Side-chain changes in a nanobody against the acetylase RimI

The surface covered by this nanobody spanned several strands, a neighbouring helical region and a loop bearing both positive and negative charges. It belonged to ribosomal protein S18 acetylase RimI from Alphaproteobacteria. All structures and outcomes described here came from computed predictions of the interface, and no affinity was measured.

Target sequence: MSAFRTSLRRMQQALLSVRSAKADDIAGLADVYAAAWVHAYRGIIPGRELDRMVRHRGARWWRAAMQRGSGLLVADFEDSVAGYVSYGRNRDASARYSGEIYELYLLPEFQGLGFGRRLFRTAQDDLARRGYASLVVWALAENELATGFYEAMGGKVSGKALEYFGAKVCERVAFKFER

Starting nanobody: QVQLQESGGGLVQPGSSLRLSCAASGFTFSESDLHWVRQAPGKGPEWVSIITGKDGTTNYATSVKGRFSISRDNPSKTLYLQMNSLRPEDSAVYYCAREMDYDDDYDPPGTRFLYRGQGTQVTVSS

Structure prediction before any mutation:
């Protein structure tokens, strides 16, 4: 990578902050969710299912999510929501001894800049402060960017699941992280 | 820790019967909805059958209805699949699956099954 591109990347990192979500972020959160879902699921699940999932995540849903006490951090880049991470206790009640990252999404233009790592590490640290020494995250098996990211972060494959969207079947893999 | 261990597969001729078993641990077996899923080489996974924990209600994929019977034995924490009148198209790896038990934090986008282990191979050929 050229010296120019390395310097630009360092400046972009300095302009990013990771912070708790606030009410003013709701429109940005909804935009990140919609963009990430379209990007990740385009051609994988039926368009009607994709549209329904995006519409479900409106302002009312995001306000309720902020009040539930589970973690929600925003990647703030120059006062814009570049991405977010949501996390909390493991949604599988039989595995409640571990934490879980529910969603980690970035707008496409902010991918590949190390912002995902900062979101992940901040969430992991907060889960540890909440008493979760380990965490899991579920990723689409077909999503090589996501699975490659979690492998590079040191995750170990720890489970498999099937998800049905009407007639379409998607495989997910769980990555476990221990500290 | 949740564990599901399938057994009972094998090589059989068309028209034969097999009974698959799934030994379970690490969760409340009697209250859990349990499934069989299968995956043939080069194909996507296919749901086969469910038995509910609440009232033991069963249901089946159209392709196996009338030939397969799901059952459970709560004291031994064992799930069964009785497969009768087996056909070559029933050849697959069969997995025991527990439906993921979500609370109200975040909605999953679809119905999600957790499966573990290697499964058990069923091969139906002459």
């Amino acid at each position: 990578m050229s010296a120019f591109r390395t310097s630009l990347r360092r400046m972009q990192q300095a302009l990013l902050s990771v912070r708790s979500a606030k009410a003013d972020d709701i429109a940005g959160l909804a935009d990140v969710y919609a963009a990430a879902w379209v990007h990740a699921y385009r051609g994988i699940i039926p368009g009607r299912e994709l549209d329904r999932m995006v519409r479900h995540r409106g302002a009312r849903w995001w306000r309720a999510a902020m009040q539930r006490g589970s973690g929600l951090l925003v990647a703030d880049f120059e006062d814009s929501v570049a991405g977010y991470v949501s996390y909390g206790r493991n949604r599988d009640a039989s595995a409640r001894y571990s934490g879980e990252i529910y969603e980690l999404y970035l707008l496409p233009e902010f991918q590949g800049l190390g912002f995902g790592r900062r979101l992940f590490r901040t969430a992991q640290d907060d889960l540890a402060r909440r008493g979760y020494a380990s965490l899991v995250v579920w990723a689409l098996a077909e999503n090589e960017l996501a699975t490659g990211f979690y492998e590079a972060m040191g995750g170990k494959v720890s489970g498999k699941a099937l998800e049905y969207f009407g007639a379409k079947v998607c495989e997910r893999v769980a990555f476990k992280f221990e500290r | 820790q949740v564990q599901l261990q399938e057994s009972g597969g094998g090589l059989v001729q068309p028209g034969s019967s097999l009974r698959l078993s799934c030994a379970a641990s690490g969760f409340t077996f009697s209250e859990s909805d349990l499934h069989w899923v299968r995956q043939a080489p080069g194909k996507g996974p296919e749901w086969v059958s469910i038995i509910t924990g609440k009232d033991g209600t069963t249901n089946y994929a159209t392709s196996v209805k009338g030939r397969f019977s799901i059952s459970r034995d709560n004291p031994s924490k064992t799930l069964y699949l009785q497969m009768n009148s087996l056909r070559p198209e029933d050849s697959a790896v069969y997995y025991c699956a527990r439906e993921m038990d979500y609370d109200d934090d975040y909605d999953p986008p679809g119905t999600r099954f957790l499966y573990r282990g290697q499964g058990t191979q069923v091969t139906v050929s002459s």

Residues were numbered sequentially along each chain, without an antibody scheme. The binder's third complementarity-determining region, CDR3, made most of the starting contacts, including salt bridges from R98 to target D92 and from D103 and D105 to target R89. Each candidate carried one change to the binder, made on the best design so far.

The first candidate, Y102F, altered a CDR3 tyrosine that lay against target R91. The modelled interface improved, and the change was kept. Phenylalanine still rested on R91, while binder Y115 gained a hydrogen bond to the backbone of target S158 and contact with G159. The ring apparently sufficed for lying against arginine, with no need for the hydroxyl.

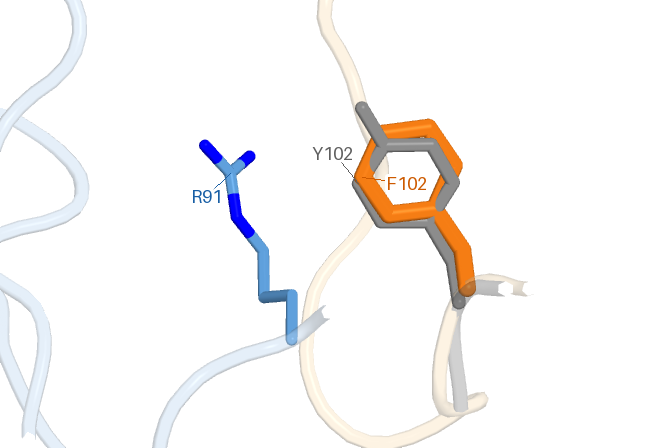
Y102F beside target R91, with the old side chain gray, the new one orange and target residues blue. The close-ups each come from a single predicted structure, whose polar contacts are dashed; the description keeps to bonds found in a majority of the models.

P108D replaced a CDR3 proline that only grazed target R91. It scored far below the best design so far and was dropped. The aspartate formed a salt bridge with target R57, but hydrogen bonds from binder G110, T111 and Y115 to target E163, Y164 and S158, respectively, disappeared. Proline may have maintained a loop shape worth more than the new charge pair.

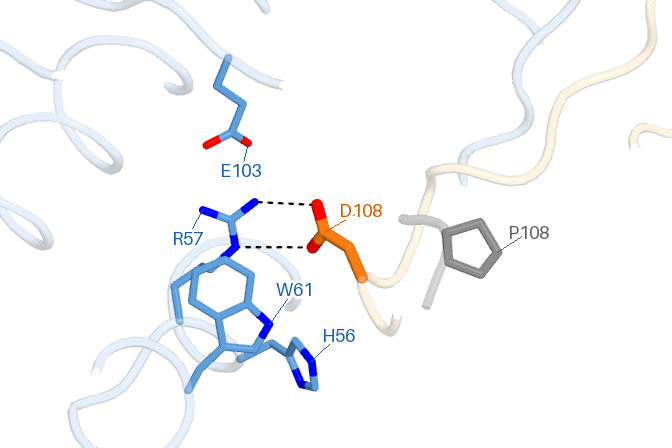
P108D with target H56, R57, W61 and E103, the old binder laid onto the new pose.

F113Y added a hydroxyl to a CDR3 ring nestled against target W138, A161, E163 and R172. The prediction was essentially unchanged, so phenylalanine stayed. Tyrosine hydrogen-bonded to E163 and still touched R172, but left W138 and A161, and binder G110 and T111 lost their backbone hydrogen bonds. Gains and losses seemingly cancelled.

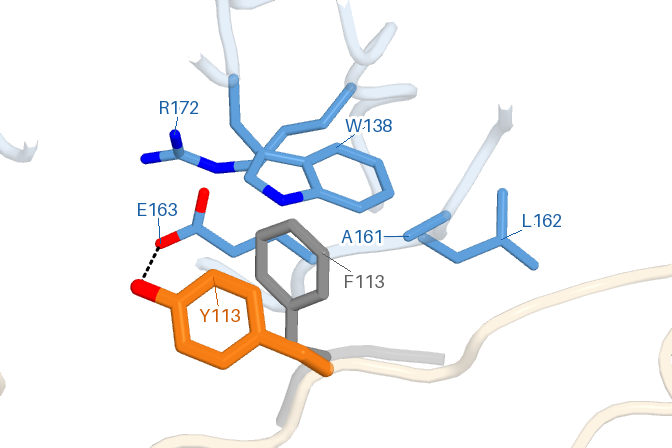
F113Y among target W138, A161, L162, E163 and R172.

Next, P109G removed a CDR3 proline that contacted target W37. This candidate scored above the best design so far and replaced it. Glycine merely brushed target H56, while binder M100 moved from target W138 to R91, binder T111 met target F165, and binder Y115 hydrogen-bonded to target D92. Added flexibility may have let the loop settle better, even though binder G110 and T111 again lost their backbone hydrogen bonds.

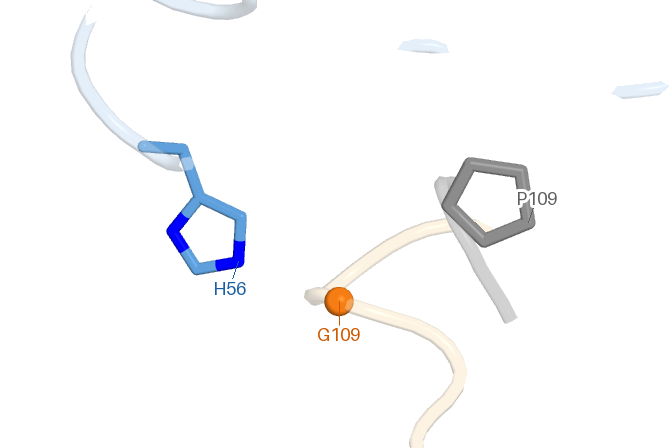
P109G near target H56, the old binder laid onto the new pose.

P108D was then tried beside the new glycine, where the proline had no lasting contact with the target. The modelled interface deteriorated sharply, and proline was retained. This time aspartate paired with target R91 but also approached the negative charge of E163. Repulsion may have contributed, though two poor results with different partners pointed to a structural role for proline.

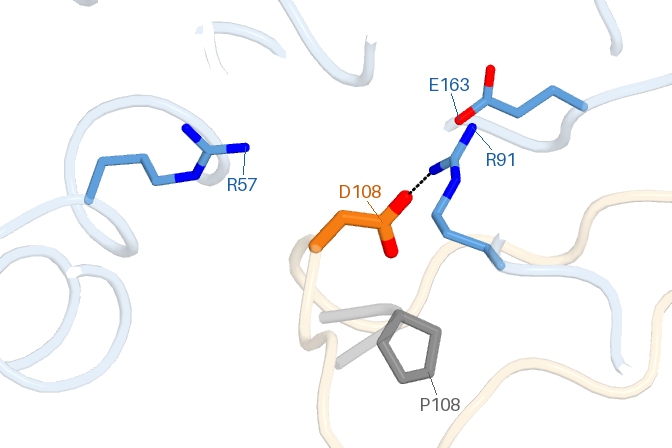
P108D with target R57, R91 and E163.

F102L exchanged the CDR3 ring on target R91 for a branched aliphatic side chain. The change was expected to hurt and was set aside. Leucine still touched R91, and binder M100 and T111 gained contacts with target W138 and E163, so the contacts alone did not explain the decline. A flat ring perhaps suited arginine's planar guanidinium group better.

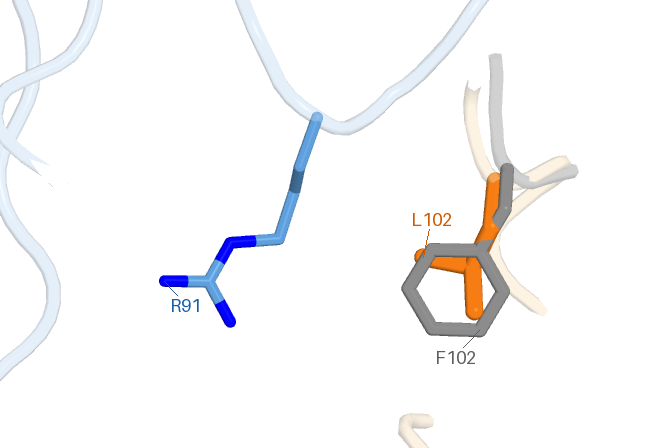
F102L beside target R91.

E31K reversed the charge of a CDR1 residue that made no persistent contact with the target. The candidate scored above the best design so far, and the change was carried forward. Lysine found no steady partner either, leaving the gain unexplained by contacts, although a longer-range electrostatic effect was possible.

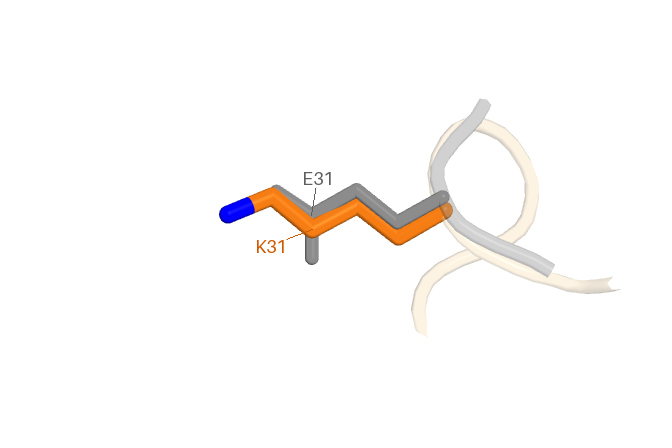
E31K, with no target residue close enough to be drawn.

L114F concerned a CDR3 leucine that leaned on target Y164 and shared a backbone hydrogen bond with target L162. The modelled interface improved, making this the best design so far. Phenylalanine preserved both interactions, although binder framework residue V37 lost touch with L162. The broader aromatic surface probably fitted the target's tyrosine better.

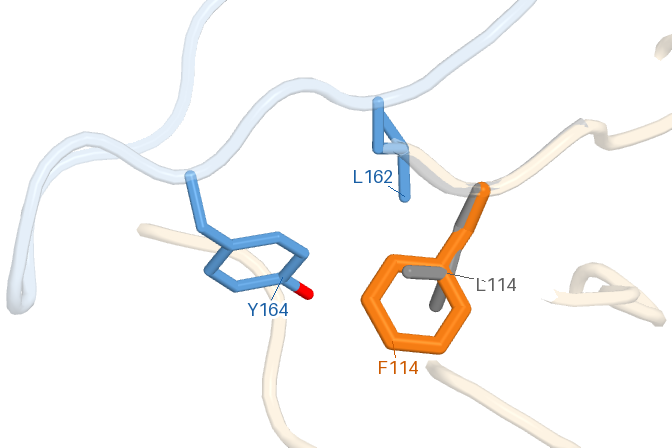
L114F with target L162 and Y164.

D107L put a hydrophobic side chain in place of a CDR3 aspartate that hydrogen-bonded to H56 and W61 in the target's helical region. It scored far lower and was discarded. The binder could no longer be placed reliably, so no new contacts could be read. Leucine's inability to accept those hydrogen bonds was a plausible cause.

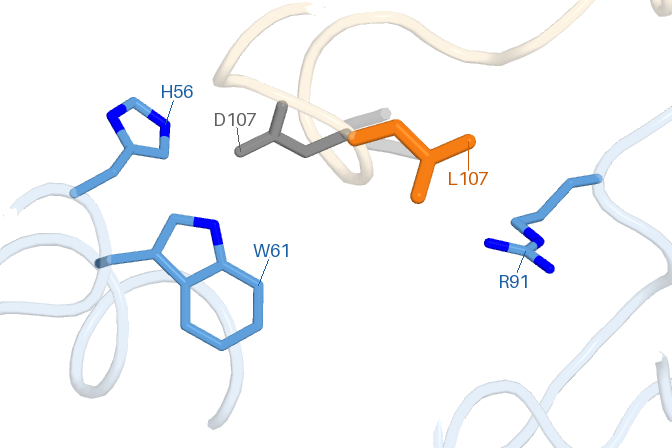
D107L with target H56, W61 and R91.

G109M gave a long side chain to the CDR3 glycine, whose backbone by then hydrogen-bonded to target R52. The change was expected to hurt greatly, and glycine stayed. Methionine lay against target H56, but binder M100 and D103 lost their packing with target R91, and binder Y106 lost its hydrogen bond there. Since glycine outscored both proline and methionine, the position seemed to need smallness or flexibility.

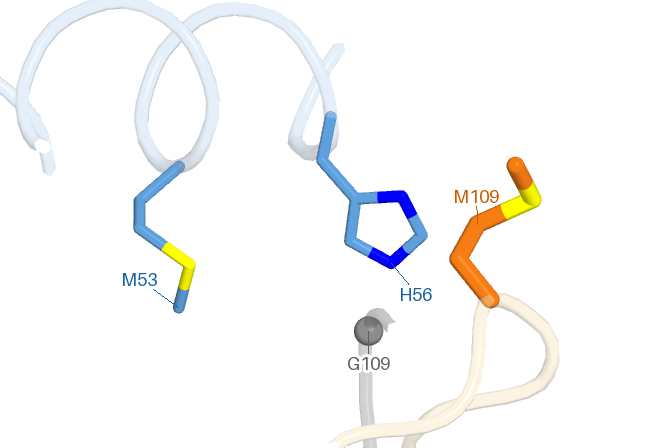
G109M beside target M53 and H56.

F114E introduced a charge where the CDR3 phenylalanine rested on target Y164 and bonded to the backbone of L162. The modelled interface deteriorated severely, and the candidate was rejected. The binder shifted, leaving glutamate against target W138 and near the like charge of D92, with both former interactions gone. This site evidently preferred a nonpolar side chain, as leucine and phenylalanine had provided.

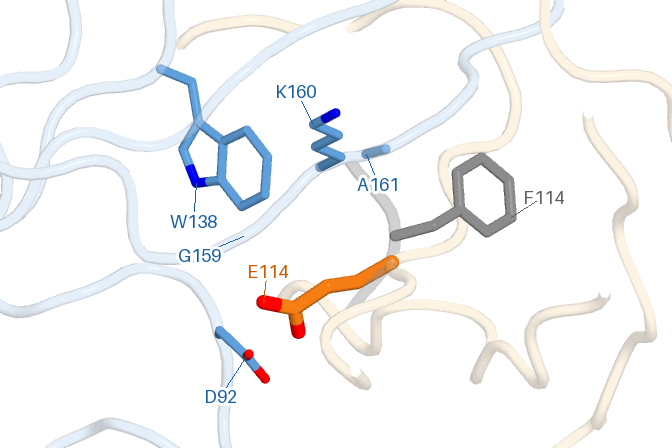
F114E with target D92, W138, G159, K160 and A161, the old binder laid onto the new pose.

Y106E replaced a CDR3 tyrosine that hydrogen-bonded to target R91 and lay against both R91 and target Y102. The result fell far below the best design so far and was not kept. No dependable model of the complex emerged. A negative charge might have seemed a match for arginine, but it probably could not substitute for the ring's packing in an already acidic stretch of the binder.

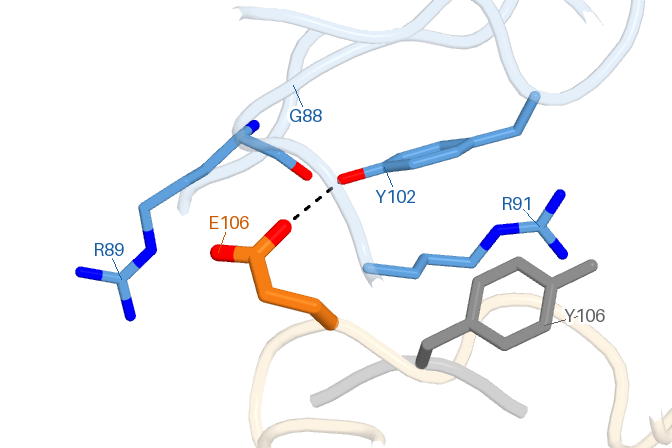
Y106E with target G88, R89, R91 and Y102.

With F102N, a small polar amide took the place of the CDR3 ring on target R91. This was expected to hurt badly, so phenylalanine remained. Asparagine only skimmed target R91 and A93, although the backbone of binder Q1 gained a hydrogen bond to target Y97. Together with tyrosine and leucine, it suggested that the position favored a broad, flat, nonpolar face.

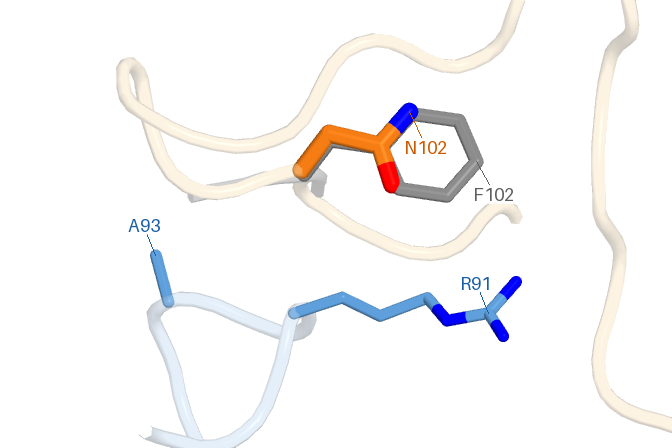
F102N near target R91 and A93.

T111Y enlarged a CDR3 threonine that touched target M53, E163 and F165 and hydrogen-bonded to E163. A large deterioration of the modelled interface followed, and the change was dropped. Tyrosine kept the same neighbours without the hydrogen bond, while binder Y106 parted from target Y102 and binder D107 lost its bond to target W61. The extra bulk likely displaced nearby parts of the loop.

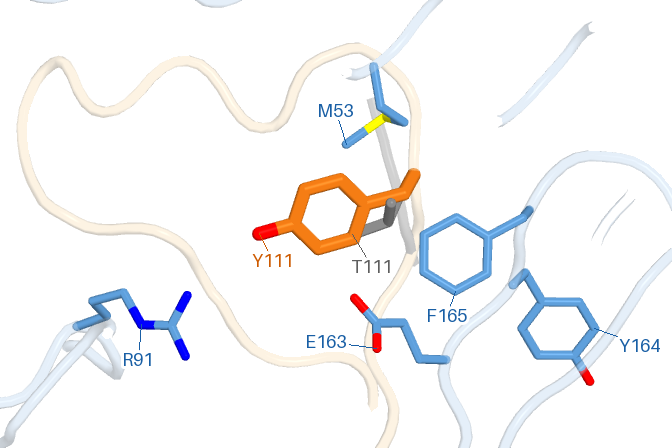
T111Y among target M53, R91, E163, Y164 and F165.

D107Q substituted a longer, neutral amide for the CDR3 aspartate bonded to target H56 and W61. It scored far below the best design so far, and aspartate was retained. Glutamine held no steady target contact, and binder D103 lost its packing against target R91. With leucine also faring poorly, the site appeared to require aspartate's short reach, its charge, or both.

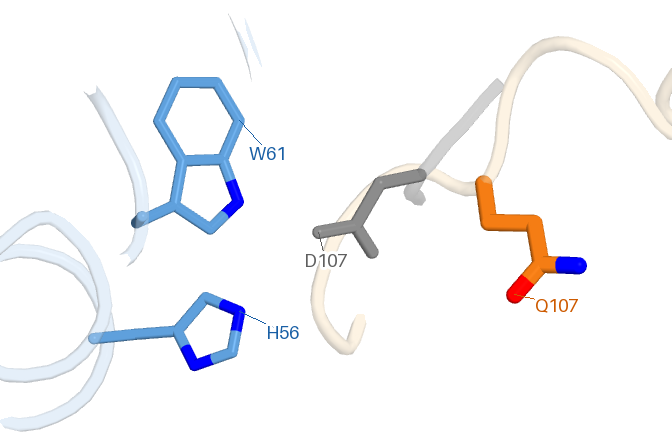
D107Q beside target H56 and W61.

Y106H offered a smaller ring in place of the CDR3 tyrosine that contacted target Y102 and hydrogen-bonded to target R91. The modelled interface deteriorated greatly, and tyrosine stayed. Histidine touched both residues, but its hydrogen bond went to target Y102, and binder M100 and D103 stopped packing against R91. As with glutamate, the likely loss was tyrosine's combination of a large ring and a far-reaching hydroxyl.

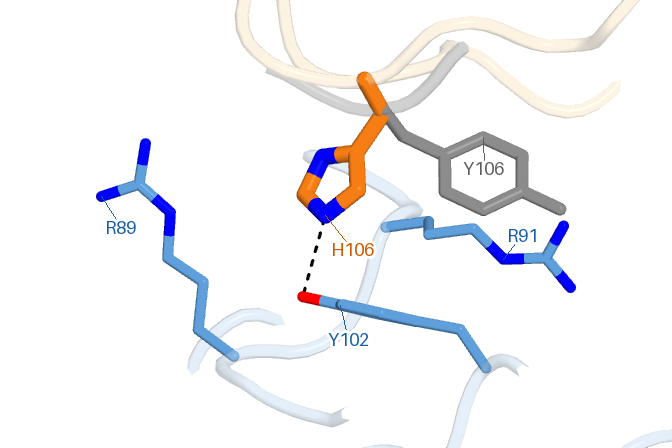
Y106H with target R89, R91 and Y102.

The best design overall combined E31K, Y102F, P109G and L114F. It scored far above the start, and its interface was predicted with confidence.

Its sequence: QVQLQESGGGLVQPGSSLRLSCAASGFTFSKSDLHWVRQAPGKGPEWVSIITGKDGTTNYATSVKGRFSISRDNPSKTLYLQMNSLRPEDSAVYYCAREMDFDDDYDPGGTRFFYRGQGTQVTVSS

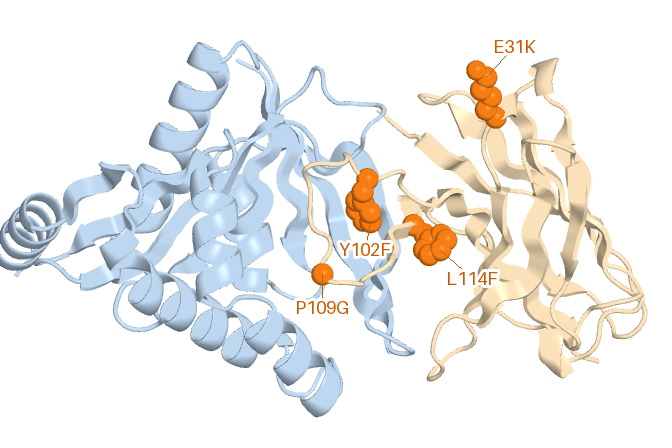
The whole final complex, with the target pale blue, the binder pale orange and the side chains that differ from the start as orange spheres.

The predictions favored a binder whose CDR3 engaged the target's loop, helices and strands together. Around target R91, they preferred phenylalanine at binder position 102 and tyrosine at 106, flanked by salt bridges to target R89 and D92. At the helices, they favored aspartate at binder 107 for target H56 and W61, followed by proline at 108 and glycine at 109, probably for loop shape. Along the strands, they favored a compact threonine at binder 111 for target E163, an aromatic ring at 113, and phenylalanine at 114 against target Y164, with backbone hydrogen bonds from binder R112, F114 and R116 to target Y164, L162 and K160. Away from the contacts, lysine was preferred to glutamate at binder 31.

The changes to avoid in the binder, according to these predictions, were removing the ring at 102, replacing Y106 or D107, adding bulk at 109 or 111, and placing a negative charge at 108 or 114. Even a new salt bridge was no guarantee of a better modelled interface.